# Mutations in a minibinder against UPF0150 protein Ta0767

Target, UPF0150 protein Ta0767: MKYTVIITKDEDGYYVVNVPALPGCFTQGKTKKEALINIKEAIRAYIESLKKHNEKIPRDNAEEITVHA

Starting binder: MEPVAELKTRSGIHLEIYRFENEFGRSLVIVILDEETKARGAIAFPESQFERMLRLGIKAGREVGFSPELVKQLFDAAKDNAYDPTPSDFELLN

Structure prediction before any mutation:
Amino acid sequence: MKYTVIITKDEDGYYVVNVPALPGCFTQGKTKKEALINIKEAIRAYIESLKKHNEKIPRDNAEEITVHA
Amino acid sequence: MEPVAELKTRSGIHLEIYRFENEFGRSLVIVILDEETKARGAIAFPESQFERMLRLGIKAGREVGFSPELVKQLFDAAKDNAYDPTPSDFELLN
Repeated sequence: MKYTVIITKDEDGYYVVNVPALPGCFTQGKTKKEALINIKEAIRAYIESLKKHNEKIPRDNAEEITVHA
Repeated sequence: MEPVAELKTRSGIHLEIYRFENEFGRSLVIVILDEETKARGAIAFPESQFERMLRLGIKAGREVGFSPELVKQLFDAAKDNAYDPTPSDFELLN
């Protein structure tokens, strides 16, 4: 199962990652590699919690749009 | 998999903590679910950030009515063991 993530760098220099398809699922890491490992764990726990409570697992529906500027 | 610690308030806030191991050591993922609204949050943090996350959790918990003692107790339970009985000295009444 694949999920699109958004990676930004915060004011303290941490990489912050969130998951558009999973509201409230996010983490941070000192490096991009660490942040990506952490977000995988956050996603797994989020999905396990959904299963535990018999809730539907959201699918990734992100799209790329090309703009010419 | 199953959470290593969990708690449910009388108001229907469910807190579940999952523990992972990776090349950077141990990490925790805290999942918060409001059973009434189905709002859910999941925050992952590595062992090197446990102290920082406790401080942030105490600050955030104050804003929503959680005592610092409760926040610390939940965090410590998640760090140290897989069983999370309801504490006899605390009831999470909003």

All structures and effects on binding described here were computed, and experiments would be needed to confirm them.

## A42S/A44G

Binder A42 and A44, in strand 4, formed backbone hydrogen bonds with target G24, F26 and T27. Mutating both left predicted affinity about the same. Those bonds persisted, and serine added one to the backbone of target A42, perhaps offsetting glycine's lost packing on target N38 and A42.

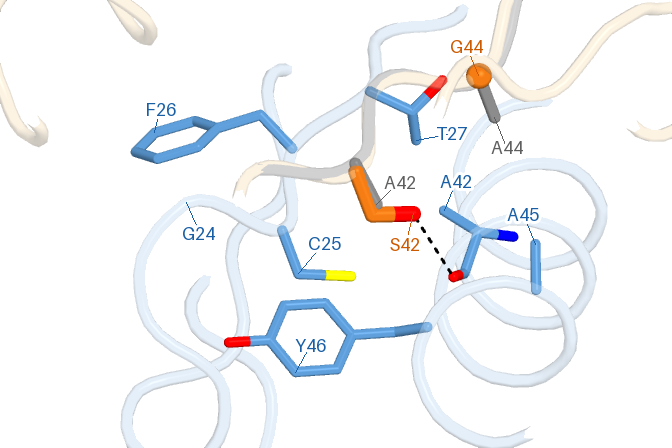
A42S/A44G near target G24–T27 and A42, with old side chains gray, new ones orange and target residues blue. These views use one predicted model apiece and draw its polar contacts as dashes; the text follows the consensus of the predictions, so the two can differ.

## E21L/R40L

Binder E21 (strand 2) grazed target E41, while R40 (strand 4) contacted target Y46, S49, L50 and E55. The pair was computed to be neutral. L40 kept only target Y46 and L50, but binder K38 took over the salt bridge to target E55, possibly compensating.

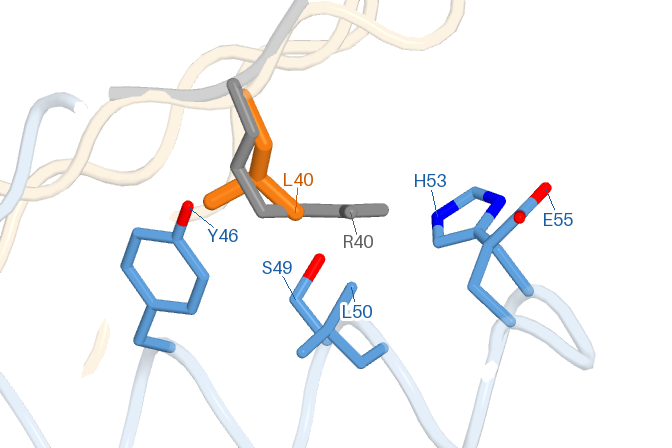
R40L beside target Y46, L50 and E55.

## F24I/R40K

Binder loop residue F24, lying against target E34 and I37, was mutated along with the salt-bridging R40. Predicted affinity decreased relative to the starting design. No reliable binding geometry emerged, leaving the cause unresolved.

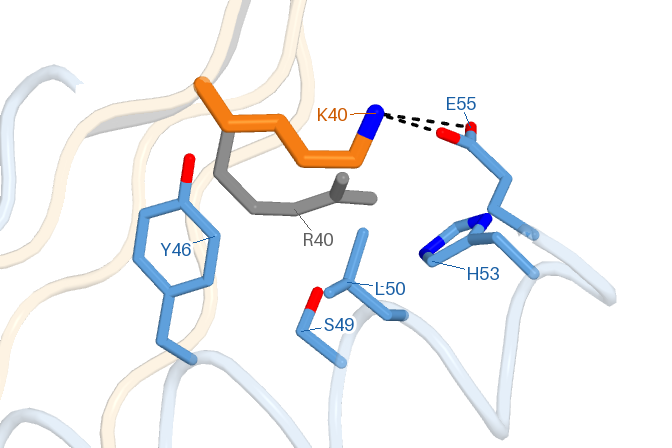
R40K with target Y46, S49 and E55.

## Y18F/K38Y/Q49K

Binder Y18 (strand 2) rested on target A45 and E48, K38 (strand 4) grazed target E55, and loop residue Q49 hydrogen-bonded to target Q28. Predicted affinity increased, making this the best design so far. F18 preserved its contacts, and Y38 settled against target E55. That packing may have outweighed placing K49 near the like-charged target K30.

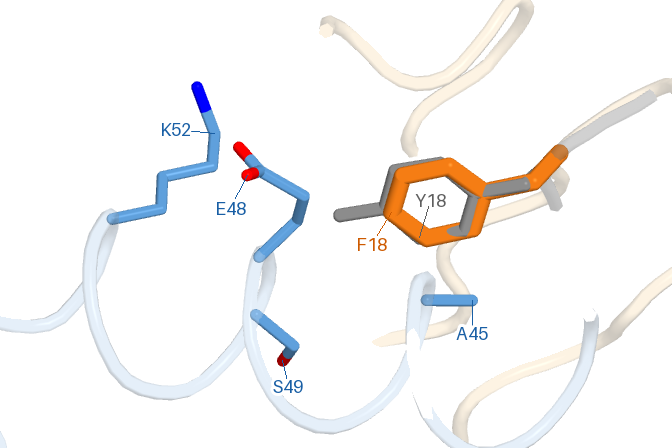
Y18F against target A45 and E48.

## E2R/Y38Q/A42R

Binder loop residue E2 had no stable contact, Y38 touched target E55, and A42 lay against target Y46 within the paired strand. The combination was computed to be strongly unfavorable. The binder could not be placed reliably; arginine may have been too large for position 42, though it was not tested alone.

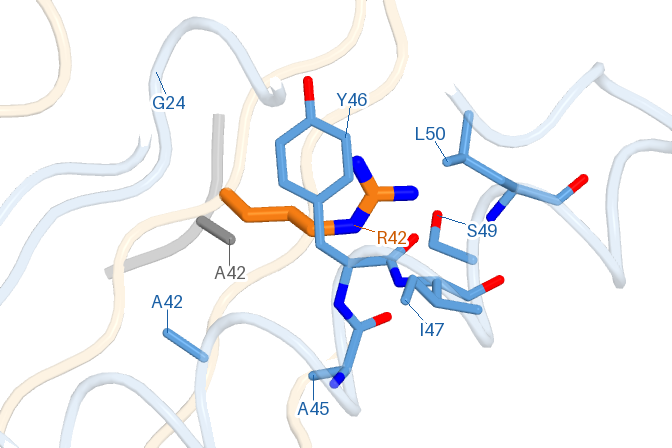
A42R overlaid on the earlier design's pose, near target G24, A45 and Y46.

## F18Y/G41L

Binder F18 contacted target A45 and E48, and G41 (strand 4) scarcely reached target P23 and G24. Predicted affinity increased greatly, and both mutations were carried forward. The restored tyrosine kept the same partners, while L41 packed against target G24. Leucine plausibly covered surface that glycine left open, although its contribution was not isolated.

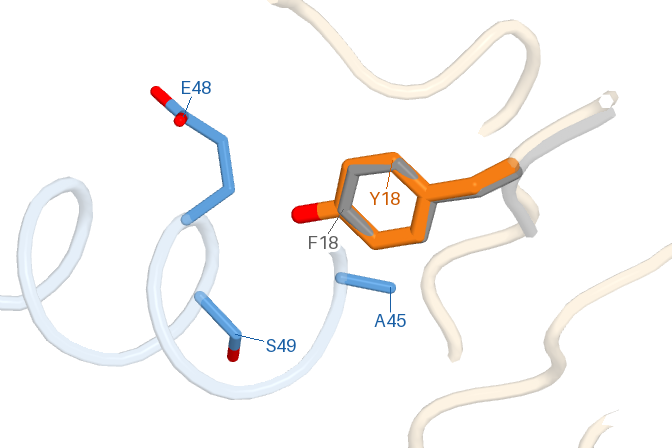
F18Y beside target A45, E48 and S49.

## P46L/M53A

Binder P46 (strand 4) lightly touched target E34 and N38, and M53 (helix 1) leaned on target Q28. The pair was computed to be favorable and gave the best design so far. L46 packed against target E34, while A53 largely withdrew from target Q28. Leucine's added contact may have helped, as may a new hydrogen bond from binder N22 to target N38.

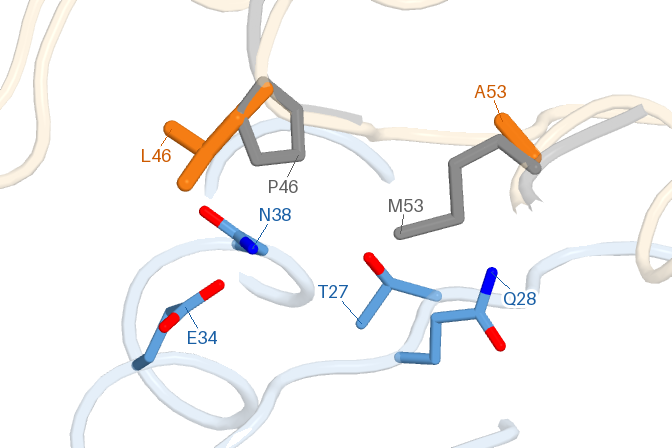
P46L/M53A with target Q28, E34 and N38.

## Y38D/L56T

Binder Y38 touched target E55, and L56 (helix 1) covered target F26, T27 and Q28. Replacing them decreased predicted affinity. D38 put a negative charge beside target E55, and T56 traded broad packing for a hydrogen bond to target Q28; either could explain the loss.

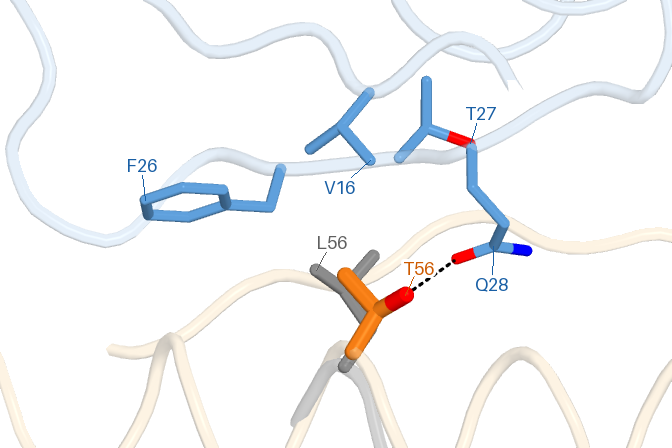
L56T facing target F26, T27 and Q28.

## V31H/R52V

Binder V31 (strand 3) sat on target A45, while R52 (helix 1) formed salt bridges with target D10 and D12 and touched Y14 and Q28. This design was computed to be unfavorable. H31 shifted to target S49, and V52 lost both bridges. Binder R55 picked up target D12, apparently without making up for these changes.

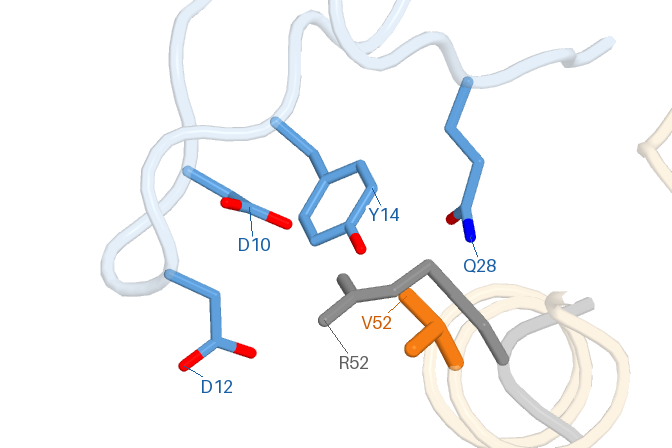
R52V near target D10, D12, Y14 and Q28.

## F24M/L33F/A60G

Binder F24 contacted target K33, E34 and I37, L33 (strand 3) met target H53, and A60 (helix 1) met target F26. Predicted affinity was essentially unchanged. F33 additionally reached target E55, perhaps balancing the reduced packing of M24 and G60.

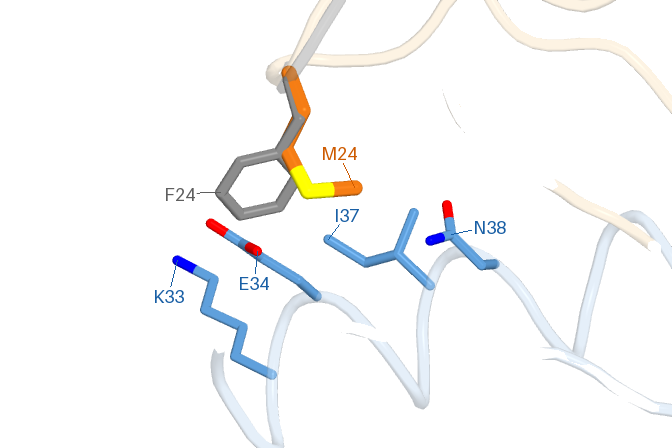
F24M beside target K33, E34 and I37.

## I43M/R52N

Binder I43 (strand 4) lay against target F26, and R52 paired with the two target aspartates. Predicted affinity decreased. M43 still touched target F26, but binder L56 no longer did. The neutral N52 hydrogen-bonded to target Y14, possibly a poor exchange for arginine's salt bridges and packing.

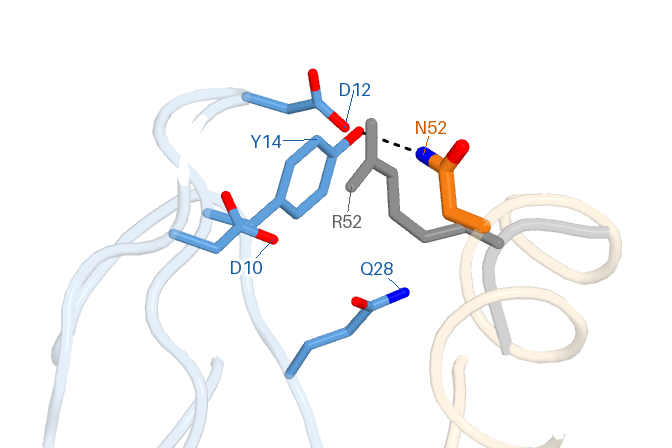
R52N with target D10, D12, Y14 and Q28.

## R40F/A44N/A60I

Binder R40 bridged to target E55, A44 fitted against target N38 and A42, and A60 touched target F26. Together, the mutations were computed to be strongly unfavorable. N44 gained hydrogen bonds to target T27, N38 and E41 but left target A42, and F40 lost arginine's polar contacts. Crowding beside the paired strands may have outweighed the new bonds.

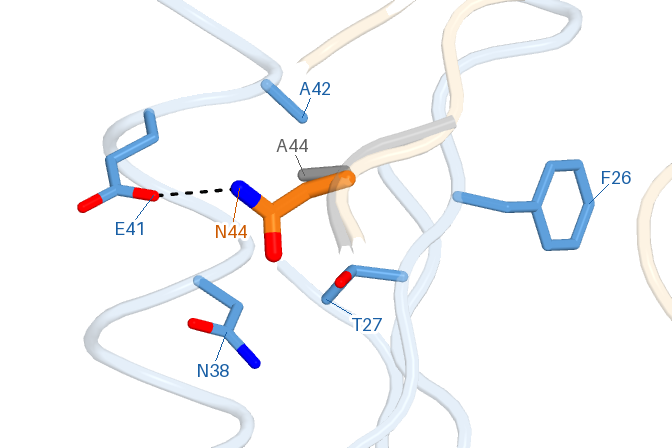
A44N among target T27, N38, E41 and A42.

## V31F/R52F

Binder V31 rested on target A45, and R52 engaged target D10 and D12. Predicted affinity decreased sharply. F52 made only glancing contact. F31 spread onto target Y46 and S49, while binder H14 and E16 lost their contacts with target H53, suggesting that the larger ring displaced neighboring interactions.

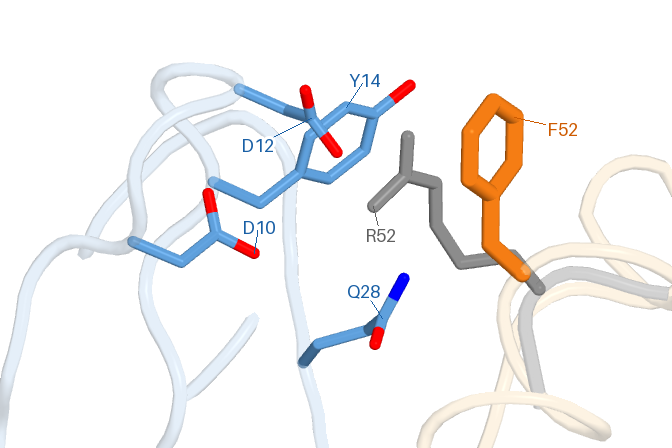
R52F near target D10, D12, Y14 and Q28.

## Y18S/L41G

Binder Y18 covered target A45 and E48, and L41 covered target G24. Shortening both was computed to be unfavorable. S18 had no lasting contact and G41 hardly reached the target, so lost packing was the likely cause.

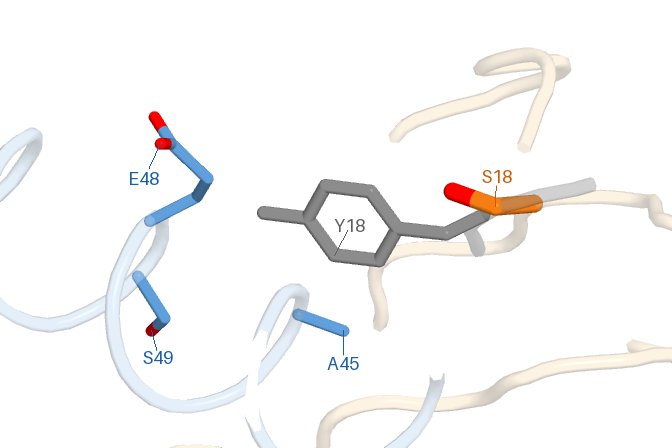
Y18S opposite target A45, E48 and S49.

## E6D/R40I/R52L

Binder E6 (strand 1) formed a salt bridge with target K52, as R40 did with target E55 and R52 with target D10 and D12. Predicted affinity stayed close to that of the best design so far. D6 kept its bridge, I40 packed on target Y46 and L50, and L52 on target Y14 and Q28. Suitable aliphatic packing could apparently stand in for both arginines.

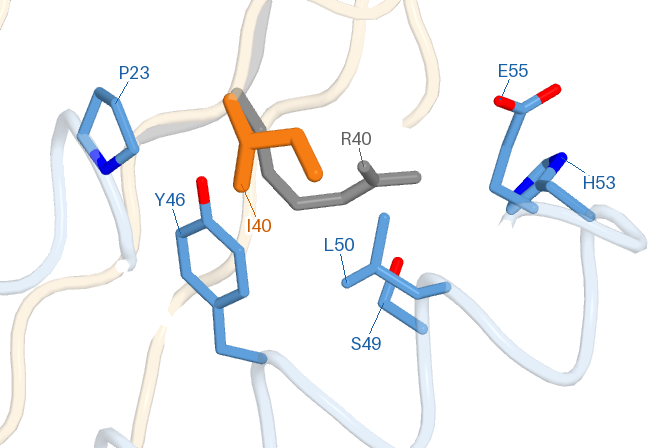
R40I beside target Y46, L50 and E55.

## E16Y/R40S/F45R

Binder E16 (strand 2) hydrogen-bonded to target S49 and H53, R40 spanned target Y46, S49, L50 and E55, and F45 (strand 4) grazed target T27. A large decrease in predicted affinity followed. Y16 still bonded to target H53 and R45 reached target N38, but S40 retained only target Y46. That shrunken contact probably contributed, along with the loss of binder E6's salt bridge.

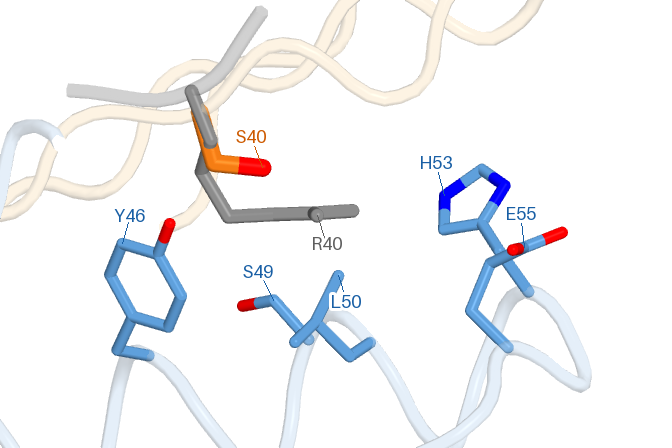
R40S with target Y46, S49, L50 and E55.

## F24Y/V29T

Binder F24 lay along target K33, E34 and I37, and V29 (strand 3) along target E41, A42 and A45. The computed effect was neutral. Y24 lost target K33 and T29 lost target E41, but their similar shapes seemingly preserved enough packing.

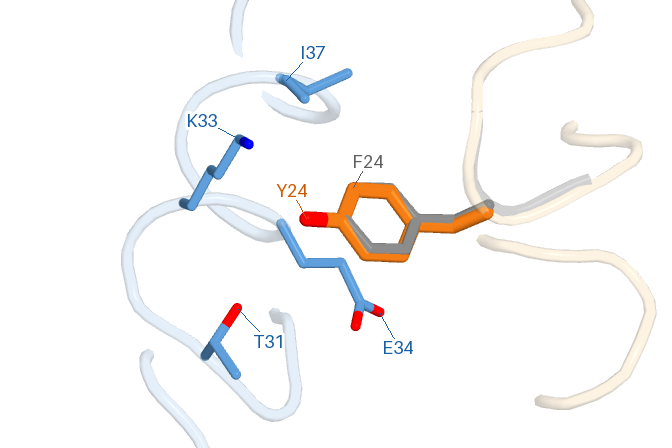
F24Y near target K33, E34 and I37.

## A42S/I43W

Binder A42 and I43 touched target Y46 and F26, respectively. The pair was computed to be unfavorable. S42 again bonded to the backbone of target A42, and W43 contacted target F26, which binder L56 lost. Because A42S had been tolerated alongside A44G, tryptophan's bulk was the likelier cause.

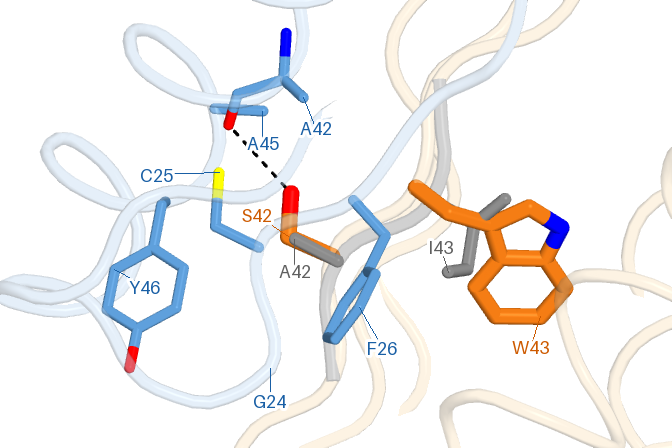
A42S/I43W beside target F26, A42 and Y46.

## F20L/L46F/R52Y

Binder F20 (strand 2) contacted target E41 and R44, L46 met target E34, and R52 bridged to target D10 and D12. Predicted affinity decreased greatly. F46 added target N38, but L20 lost target R44, and Y52 hydrogen-bonded to target D10 without either salt bridge. These losses, with others at binder M1, H14 and E16, may have acted together.

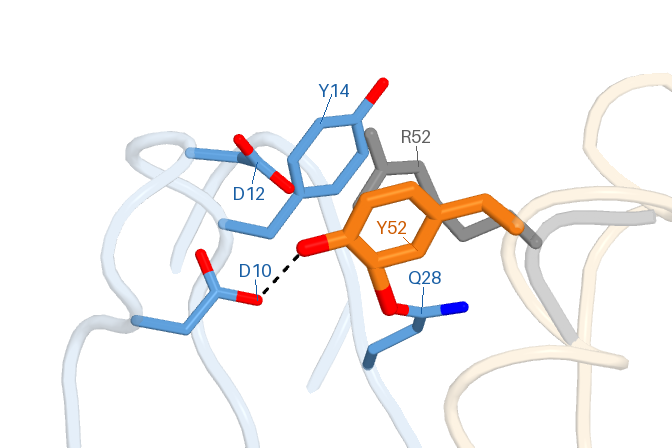
R52Y facing target D10, D12, Y14 and Q28.

## K38Y/G41L/P46L/Q49K/M53A

The best design overall was the one obtained with P46L/M53A, which carried these five net mutations. Its interface was modelled with confidence, and its predicted affinity was far above that of the starting binder.

Final binder: MEPVAELKTRSGIHLEIYRFENEFGRSLVIVILDEETYARLAIAFLESKFERALRLGIKAGREVGFSPELVKQLFDAAKDNAYDPTPSDFELLN

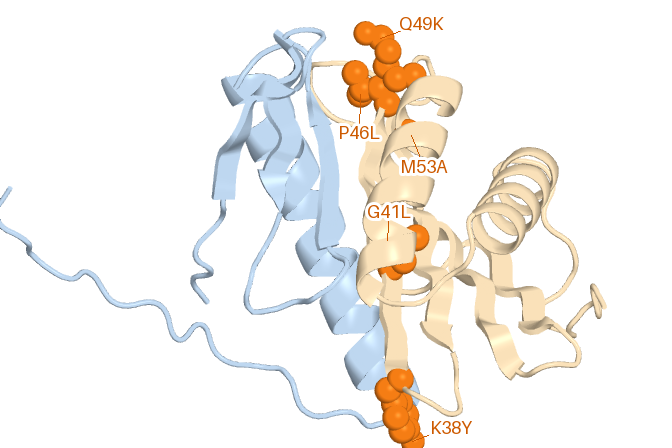
The final complex, with the target pale blue, the binder pale orange and side chains differing from the start as orange spheres.

The predictions favored a binder whose strand 4 paired with the backbone of target G24–T27 through small residues at positions 42 and 44. Around this pairing, nonpolar binder L41, I43, L56 and A60 covered target G24 and F26, while Y38 and L46 packed on target E55 and E34. The target helix was best matched by aromatic binder residues at 18 and 20, compact ones at 29 and 31, and a hydrogen-bonding glutamate at 16. Arginines at binder 40 and 52 combined packing with salt bridges, although isoleucine at 40 and leucine at 52 were tolerated.

Since mutations were always combined, individual preferences remained inferences. The predictions favored avoiding bulky replacements at binder 31 and 42–44, short side chains at 18, 40 and 56, aromatic rings at 52, and a negative charge beside target E55.